The target is a CtsR family transcriptional regulator from Eubacteriales.

Target sequence: MASKSDYIEQMIKKLLLEHGGYCEISRNAFAEKLNVVPSQISYVIETRFKTQHGYLVESRRGSGGSIRIRRVTNASNAQQLMQLVEYSDTYLGQQEAFIALRSLSEQEIISQKLEQVMRAALSNKSLNFLDSDERDLLRATIFRNMLTSLAALTKEE

Starting binder sequence: MPADRAELEVEFDGRRYLGRLERQPELSTPELLVYRLRFFDENGREVAEATVSTKAKTRNALRAMGDLATFAALKKLRRAQ

Structure prediction before any mutation:
């Protein structure tokens, strides 16, 4: 075990495994049990137990209250799309966008035809009237909007 | 069933990276595959990592997961710069 954060992560994973992929913890009580400060529990949960890692986290009643953690047991197409949105950040380069779109077509979430259309729309060629930073900012905005819209449509299906 | 481990190479911004993709069986279910990608530069240093999930019934799950994990790792790498 390499660090306190690694130890905290493993203990939470153990609780999830023991309780069928769900646990509810008191931040303060858990920190006391593990002999760490409550803020370190929050840090580990915020950085290692996110939707893109296959978890849903719900905090109740502020920093001293309970934290509910659930492991996602199946992935809908909407969850896969939102995983990319969460990772996309403020700026998105062309190569990054293309890798993400290819992953979606490989998962059959979008068709190869739609992938090619989205690549064309997000390409440097389409956005070359902007400076590099503005280009990446707009690409990220369009990317997130398109994927969020697809996620909404996929949920209805 | 997809492989427990895979390696991949990606070139980004003129630099080459080696990715090691490893299945996370503790987190995986029959319907959800969870993988961790560790990204190494040409000197063998770990420069990024990402954990991602995909549907178990994806036709090319390992390739799709590799691309997804690569996207996530590259985003983390750019933030560090």
């Amino acid at each position: 075990m390499a660090s306190k954060s690694d130890y905290i992560e493993q203990m939470i994973k153990k609780l999830l495994l023991e309780h069928g992929g769900y646990c509810e913890i008191s931040r303060n009580a858990f920190a006391e049990k593990l002999n760490v400060v409550p803020s370190q529990i929050s840090y580990v949960i915020e950085t290692r137990f996110k939707t893109q890692h296959g978890y849903l986290v719900e905090s109740r009643r502020g920093s001293g209250g309970s934290i509910r953690i659930r492991r996602v047991t199946n992935a809908s197409n909407a969850q896969q799309l939102m995983q990319l949105v969460e990772y996309s950040d403020t700026y998105l380069g062309q190569q990054e966008a293309f890798i993400a779109l290819r992953s979606l077509s490989e998962q059959e979430i979008i068709s190869q035809k739609l992938e090619q259309v989205m690549r064309a729309a997000l390409s440097n060629k389409s956005l070359n009237f902007l400076d590099s930073d503005e280009r990446d900012l707009l690409r990220a905005t369009i990317f997130r909007n398109m994927l969020t819209s697809l996620a909404a449509l996929t949920k209805e299906e | 069933m997809p492989a427990d481990r895979a390696e991949l190479e990606v070139e980004f911004d003129g630099r080459r990276y080696l990715g090691r993709l490893e299945r996370q069986p503790e987190l995986s279910t029959p319907e959800l595959l969870v993988y961790r990608l560790r990204f190494f530069d040409e000197n063998g240093r770990e420069v990024a990592e990402a954990t991602v999930s995909t549907k178990a019934k994806t036709r090319n799950a390992l390739r799709a997961m590799g691309d997804l994990a690569t996207f996530a790792a590259l985003k983390k790498l750019r933030r560090a710069q």

Every structure and binding outcome described here is computed rather than measured.

## Candidate 1

Should the starting binder, the initial reference, take lysine in place of Leu27 and isoleucine in place of Arg78, predicted recognition of the target will deteriorate. In the reference, loop residue Leu27 rests against the target's Tyr55 and Arg71, and helical Arg78 forms salt bridges with its Glu96 and Asp136. The candidate has no reliable pose. Isoleucine cannot pair with acids, and lysine may be repelled by the target's arginine.

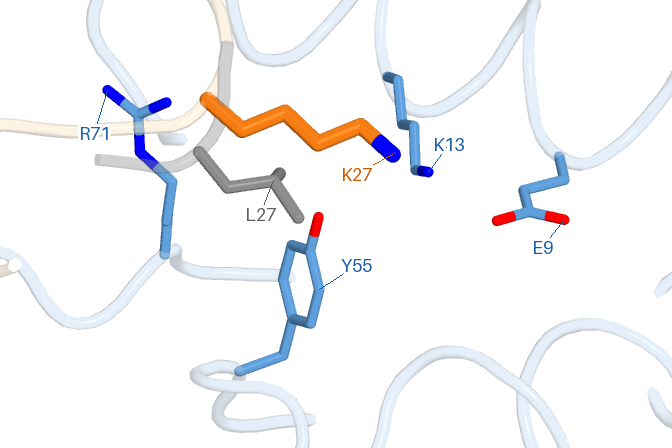
Lysine in place of Leu27, overlaid on the earlier pose near Tyr55 and Arg71, with the old side chain gray, the new one orange and target residues blue. Here and below, any dashes link polar atoms that lie close in one sampled model; the discussion ignores those that don't recur across predictions.

## Candidate 2

Here valine in place of Thr54 and lysine in place of Arg59 raise predicted binding. On the binder's fourth strand, position 54 exchanges a hydrogen bond with the target's Gln107 for packing against it, and the backbone of neighboring Lys55 now bonds to that glutamine. Loop position 59 loses only a marginal contact. Valine suits strands and may steady this one, although its effect is not isolated. Both replacements enter the reference.

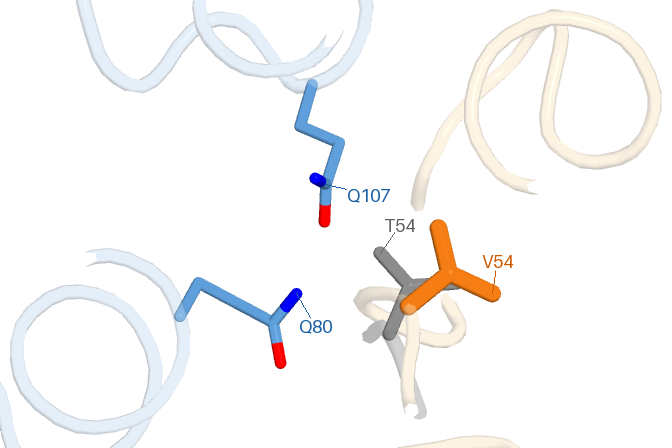
Valine in place of Thr54, with the target's Gln80 and Gln107.

## Candidate 3

Against the reference, threonine in place of Val52 and tyrosine in place of Asp67 are predicted to make a far poorer binder. Strand residue Val52 ordinarily packs against the target's Tyr87, while helical Asp67 pairs with its Arg102 but lies near its like-charged Glu106. No dependable pose emerges. Either the added polarity at 52 or the bulk and lost charge at 67 could be responsible.

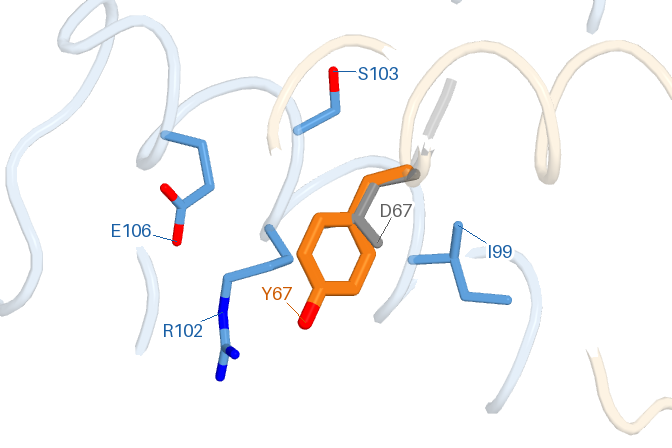
Tyrosine in place of Asp67, with the target's Ile99, Arg102, Ser103 and Glu106.

## Candidate 4

In the variant with proline in place of Ala50 and valine in place of Leu74, predicted recognition is much poorer than in the reference. Ala50 had contacted the target's Tyr87, and Leu74 its Glu96; the new pose is uncertain. Proline removes a strand's backbone hydrogen-bond donor and valine is a weak helix former, so the binder's fold may suffer.

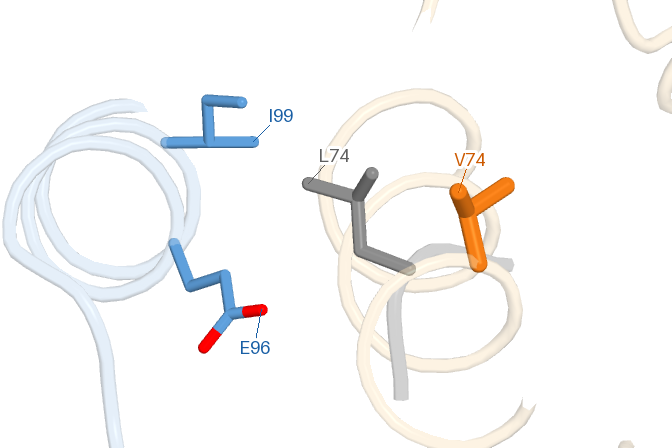
Valine in place of Leu74, overlaid on the earlier pose near the target's Glu96 and Ile99.

## Candidate 5

Should the binder take glycine in place of Ser53 and proline in place of Val54, predicted recognition will deteriorate sharply. In the reference, Ser53 hydrogen-bonds to the target's Gln80 and Gln83 through both backbone and side chain, and Val54 meets its Gln107. The candidate cannot be placed with confidence, plausibly because flexible glycine beside rigid proline distorts this strand.

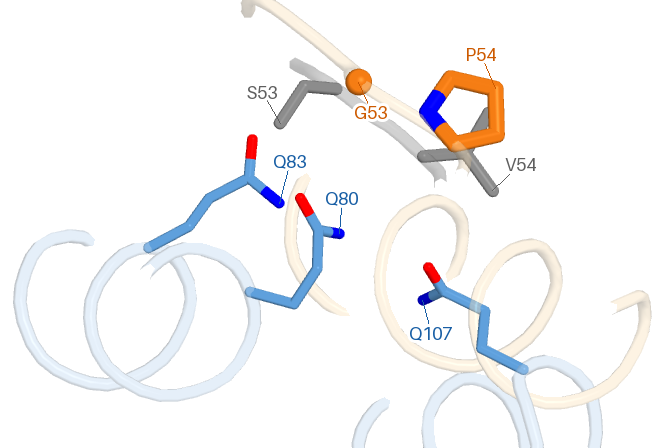
Glycine in place of Ser53 and proline in place of Val54, overlaid on the earlier pose near the target's Gln80, Gln83 and Gln107.

## Candidate 6

Here tyrosine in place of Asp67 and isoleucine in place of Ala72 greatly raise predicted binding. Tyr67 gives up a salt bridge but lies across the target's Ile99, Arg102, Ser103 and Glu106, and the charge conflict with Glu106 disappears. Ile72 keeps the contact with the target's Tyr87 and offers it more nonpolar surface. Since tyrosine is accommodated here, Thr52 becomes the likelier cause of the decline in candidate 3. This design becomes the reference.

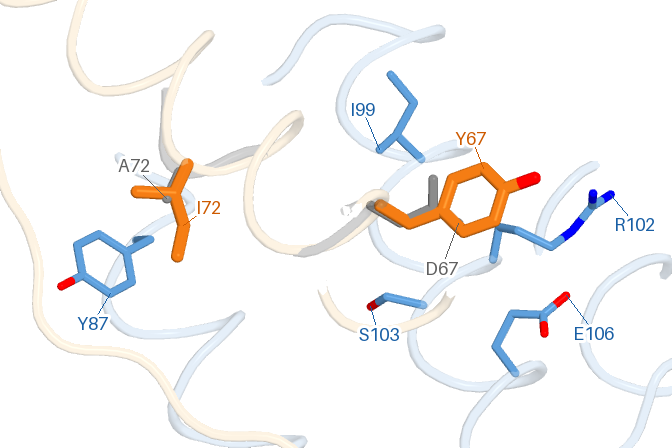
Tyrosine in place of Asp67 and isoleucine in place of Ala72, with the target's Tyr87, Ile99, Arg102, Ser103 and Glu106.

## Candidate 7

Against the reference, glutamine in place of Val54 and histidine in place of Lys59 are predicted to give a much weaker binder. Gln54 only grazes the target's Gln80 and Gln107, and His59 adds little. The binder's Ser53 and Lys55 also lose hydrogen bonds to the target's Gln80, Gln83 and Asn77. A long polar side chain at 54 may seat the strand less well than compact valine.

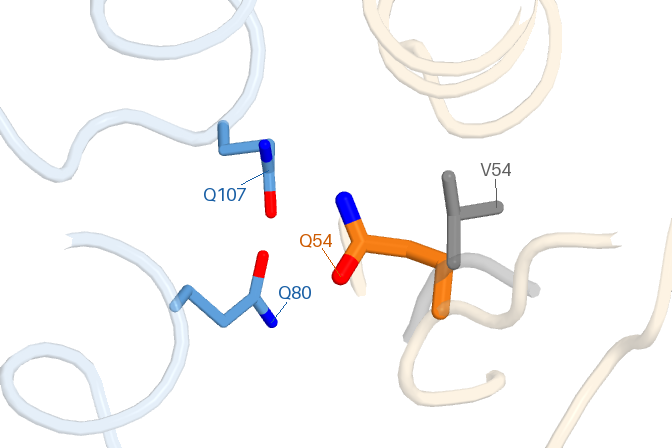
Glutamine in place of Val54 near the target's Gln80 and Gln107, with the earlier binder overlaid on the new pose.

## Candidate 8

In the variant with phenylalanine in place of Tyr67 and leucine in place of Phe71, predicted recognition is far poorer than in the reference. Phe67 retains all of tyrosine's partners. Helical Phe71, however, had reached the target's Leu84, Tyr87, Ser88, Leu92, Glu96 and Ala100, of which leucine keeps only Glu96 and Ala100. An underfilled, largely hydrophobic pocket is the more probable explanation.

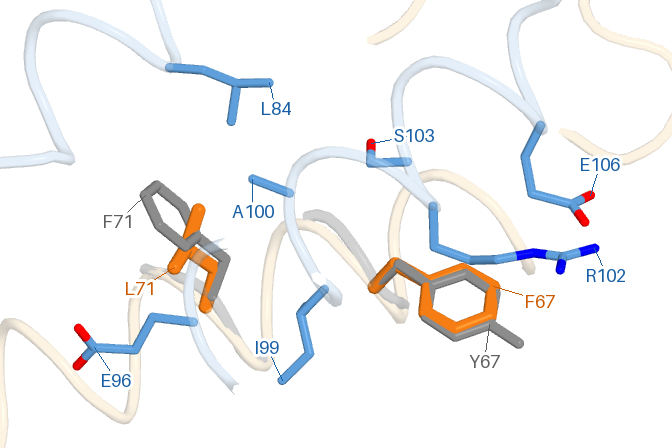
Phenylalanine in place of Tyr67 and leucine in place of Phe71, with target residues including Leu84, Glu96, Ala100 and Arg102.

## Candidate 9

Should the binder take valine in place of Leu32 and glycine in place of Ala69, predicted recognition will improve. Position 32, on the third strand, leaves the target's Gln79 and merely brushes its Thr73 and Asn74; helical position 69 has no steady contact before or after. The pose shifts, bringing the binder's Glu11 and Phe12 onto the target's Gln95 at the cost of some fourth-strand hydrogen bonds. Any benefit of the smaller side chains thus appears indirect. Both are carried into the reference.

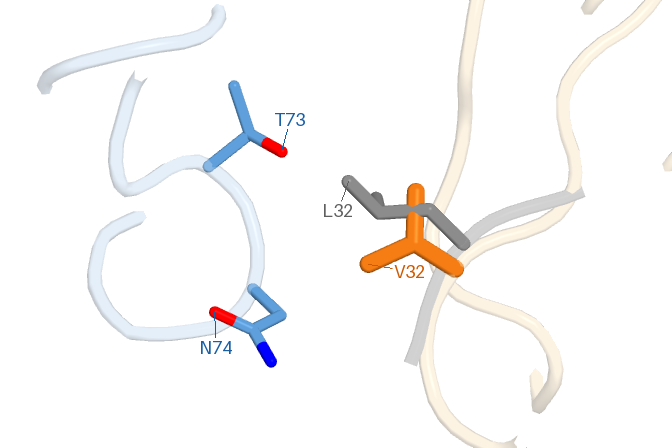
Valine in place of Leu32 near the target's Thr73 and Asn74, with the earlier binder overlaid on the new pose.

## Candidate 10

Here serine in place of Glu49 and proline in place of Lys55 lower predicted binding. Position 49 stays clear of the target. Pro55 touches the target's Ala75 but cannot donate the hydrogen bond that lysine made to its Asn77, and may also strain the strand.

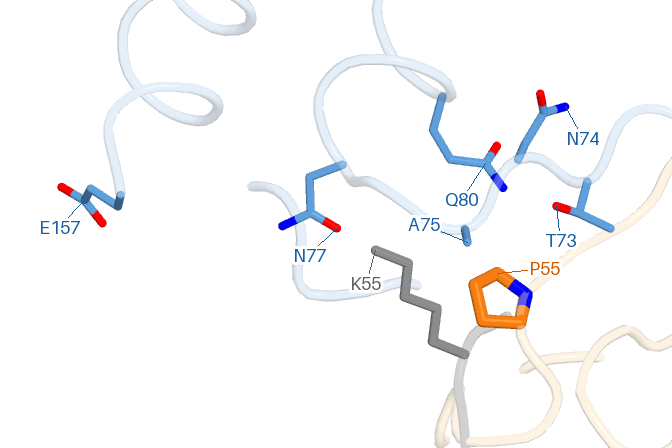
Proline in place of Lys55, with target residues including Ala75, Asn77 and Gln80.

## Candidate 11

Against the reference, histidine in place of Val34 and leucine in place of Phe71 are predicted to leave a far poorer binder. No trustworthy pose results. Val34, on the third strand, had no lasting target contact, so histidine might act through the fold, while leucine again removes the ring that fills the target's pocket.

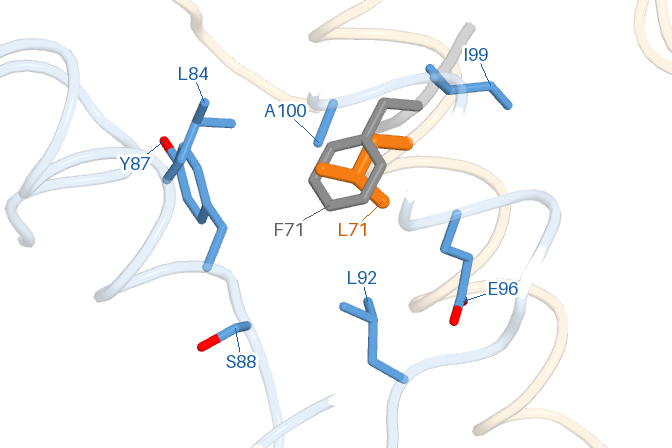
Leucine in place of Phe71, with target residues including Leu84, Tyr87, Leu92 and Ala100.

## Candidate 12

In the variant with tyrosine in place of Lys55 and leucine in place of Phe71, predicted recognition falls well below that of the reference. The pose is unresolved. Losing lysine's bond to the target's Asn77 may contribute, but Leu71 has now accompanied a steep decline alongside different replacements, which points to the missing ring.

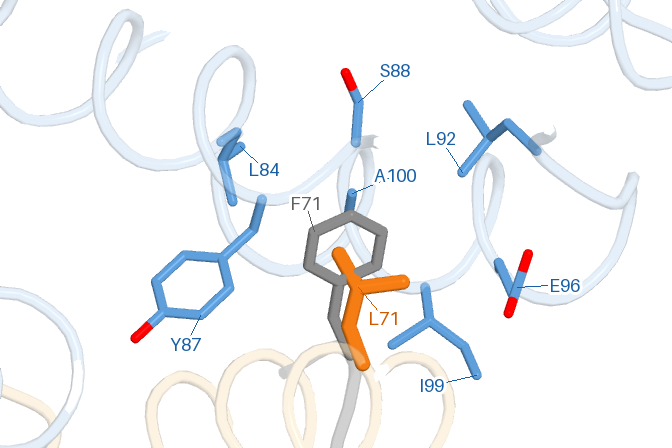
Leucine in place of Phe71, overlaid on the earlier pose near the target's Leu84, Tyr87, Leu92 and Ala100.

## Candidate 13

Should the binder take asparagine in place of Leu74 and glutamine in place of Arg78, predicted recognition will deteriorate markedly. Position 74 remains at the fringe of the target's Glu96 and Ile99, while the salt bridge from position 78 to Glu96 becomes a neutral hydrogen bond. The lost charge probably matters, as it may have in candidate 1, and asparagine could also weaken the helix.

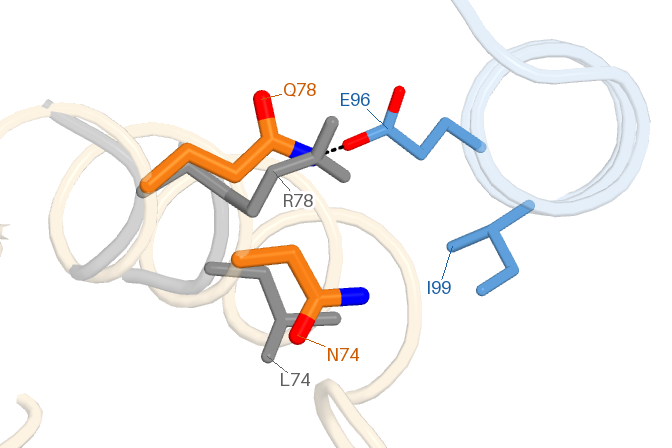
Asparagine in place of Leu74 and glutamine in place of Arg78 near the target's Glu96 and Ile99, with the earlier binder overlaid on the new pose.

## Candidate 14

Here aspartate in place of Glu11 and leucine in place of Lys59 lower predicted binding substantially. On the first strand, position 11 loses its backbone hydrogen bond to the target's Gln95, and adjacent Phe12 leaves the target's Gln95 and Glu96. Leu59, like lysine, only skims the target's Glu108. Aspartate is poorly suited to strands and may displace this edge of the binder.

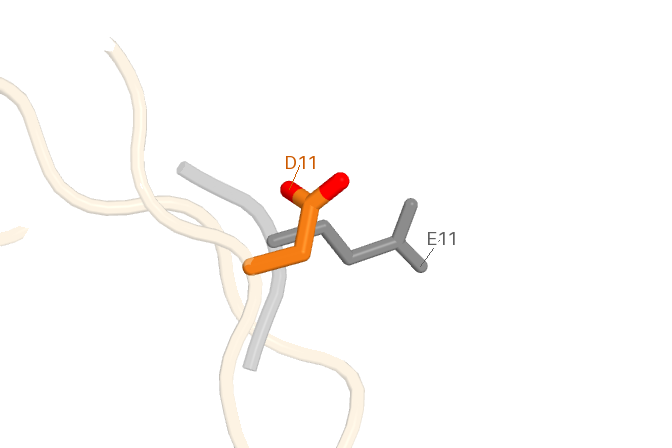
Aspartate in place of Glu11, with the earlier binder overlaid on the new pose and no target residue near enough to draw.

## Candidate 15

Against the reference, alanine in place of Val32 and threonine in place of Phe71 are predicted to produce a much poorer binder. No convincing pose is found. Val32 had little target contact to lose, whereas small, polar threonine seems ill equipped to fill the pocket that held Phe71.

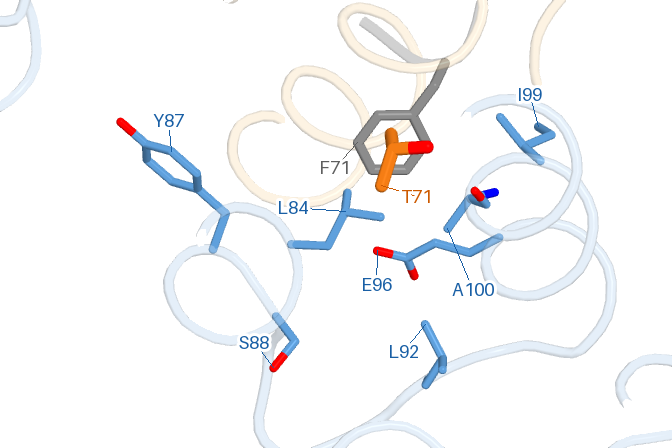
Threonine in place of Phe71, with target residues including Leu84, Tyr87, Leu92 and Ala100.

## Candidate 16

In the variant with glutamine in place of Ser53 and asparagine in place of Arg63, predicted recognition roughly equals that of the reference. Position 53 keeps its bond to the target's Gln80, which runs through the backbone. Helical Asn63 still packs against the target's Glu106 without arginine's salt bridge, suggesting that this charge pair is dispensable. The reference is retained.

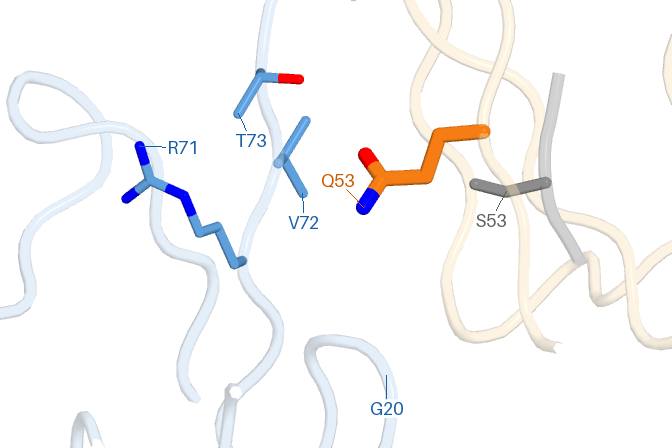
Glutamine in place of Ser53, with the target's Gly20, Arg71, Val72 and Thr73.

## Candidate 17

Should the binder take glutamine in place of Val32 and histidine in place of Asn60, predicted recognition will deteriorate. Gln32 gains hydrogen bonds to the target's Ser76 and Gln80, but loop residue His60 loses asparagine's bond to its Glu106. The pose shifts, and the binder's Glu11 and Phe12 leave the target's Gln95. The new bonds apparently fail to offset these losses.

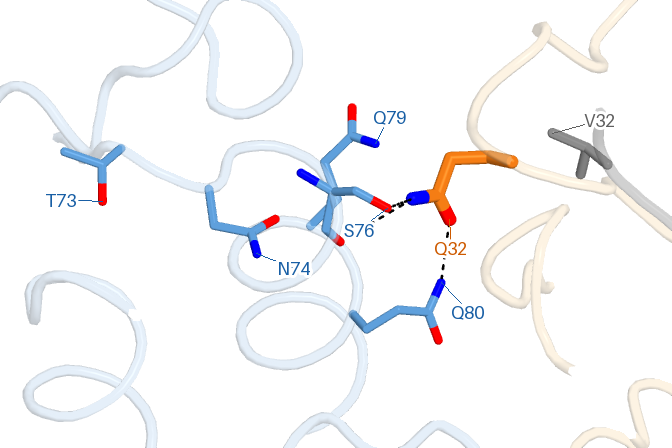
Glutamine in place of Val32, with target residues including Ser76, Gln79 and Gln80.

## The final design

Candidate 9 is the best design overall, with a confidently modelled interface and far better predicted binding than the start. It carries Val32, Val54, Lys59, Tyr67, Gly69 and Ile72.

Final binder sequence: MPADRAELEVEFDGRRYLGRLERQPELSTPEVLVYRLRFFDENGREVAEATVSVKAKTKNALRAMGYLGTFIALKKLRRAQ

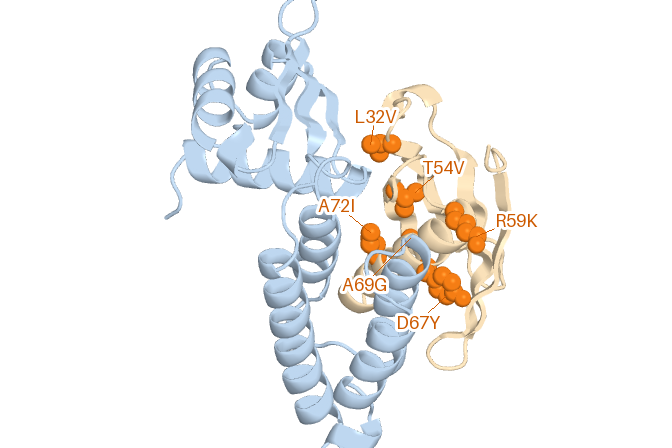
The final complex, with the target pale blue, the binder pale orange and side chains that differ from the start as orange spheres.

Because replacements come in pairs, preferences at single positions are inferences. The predictions favor a binder helix that sets Phe71 among the target's Leu84, Tyr87, Leu92 and Ala100, an aromatic residue at 67 across its Ile99 to Glu106 surface, and isoleucine at 72 against its Tyr87. Positive side chains at binder positions 75, 78 and 79 complement the target's Glu96 and Asp89, whereas the charge at 63 appears optional.

On the binder's strands, the predictions favor valine at 32, 52 and 54, lysine at 55 for the target's Asn77, and Glu11 and Phe12 beside its Gln95, with some latitude at 53. They disfavor shrinking Phe71, neutralizing Arg78, replacing Leu74 with a weak helix former, and putting proline in the fourth strand.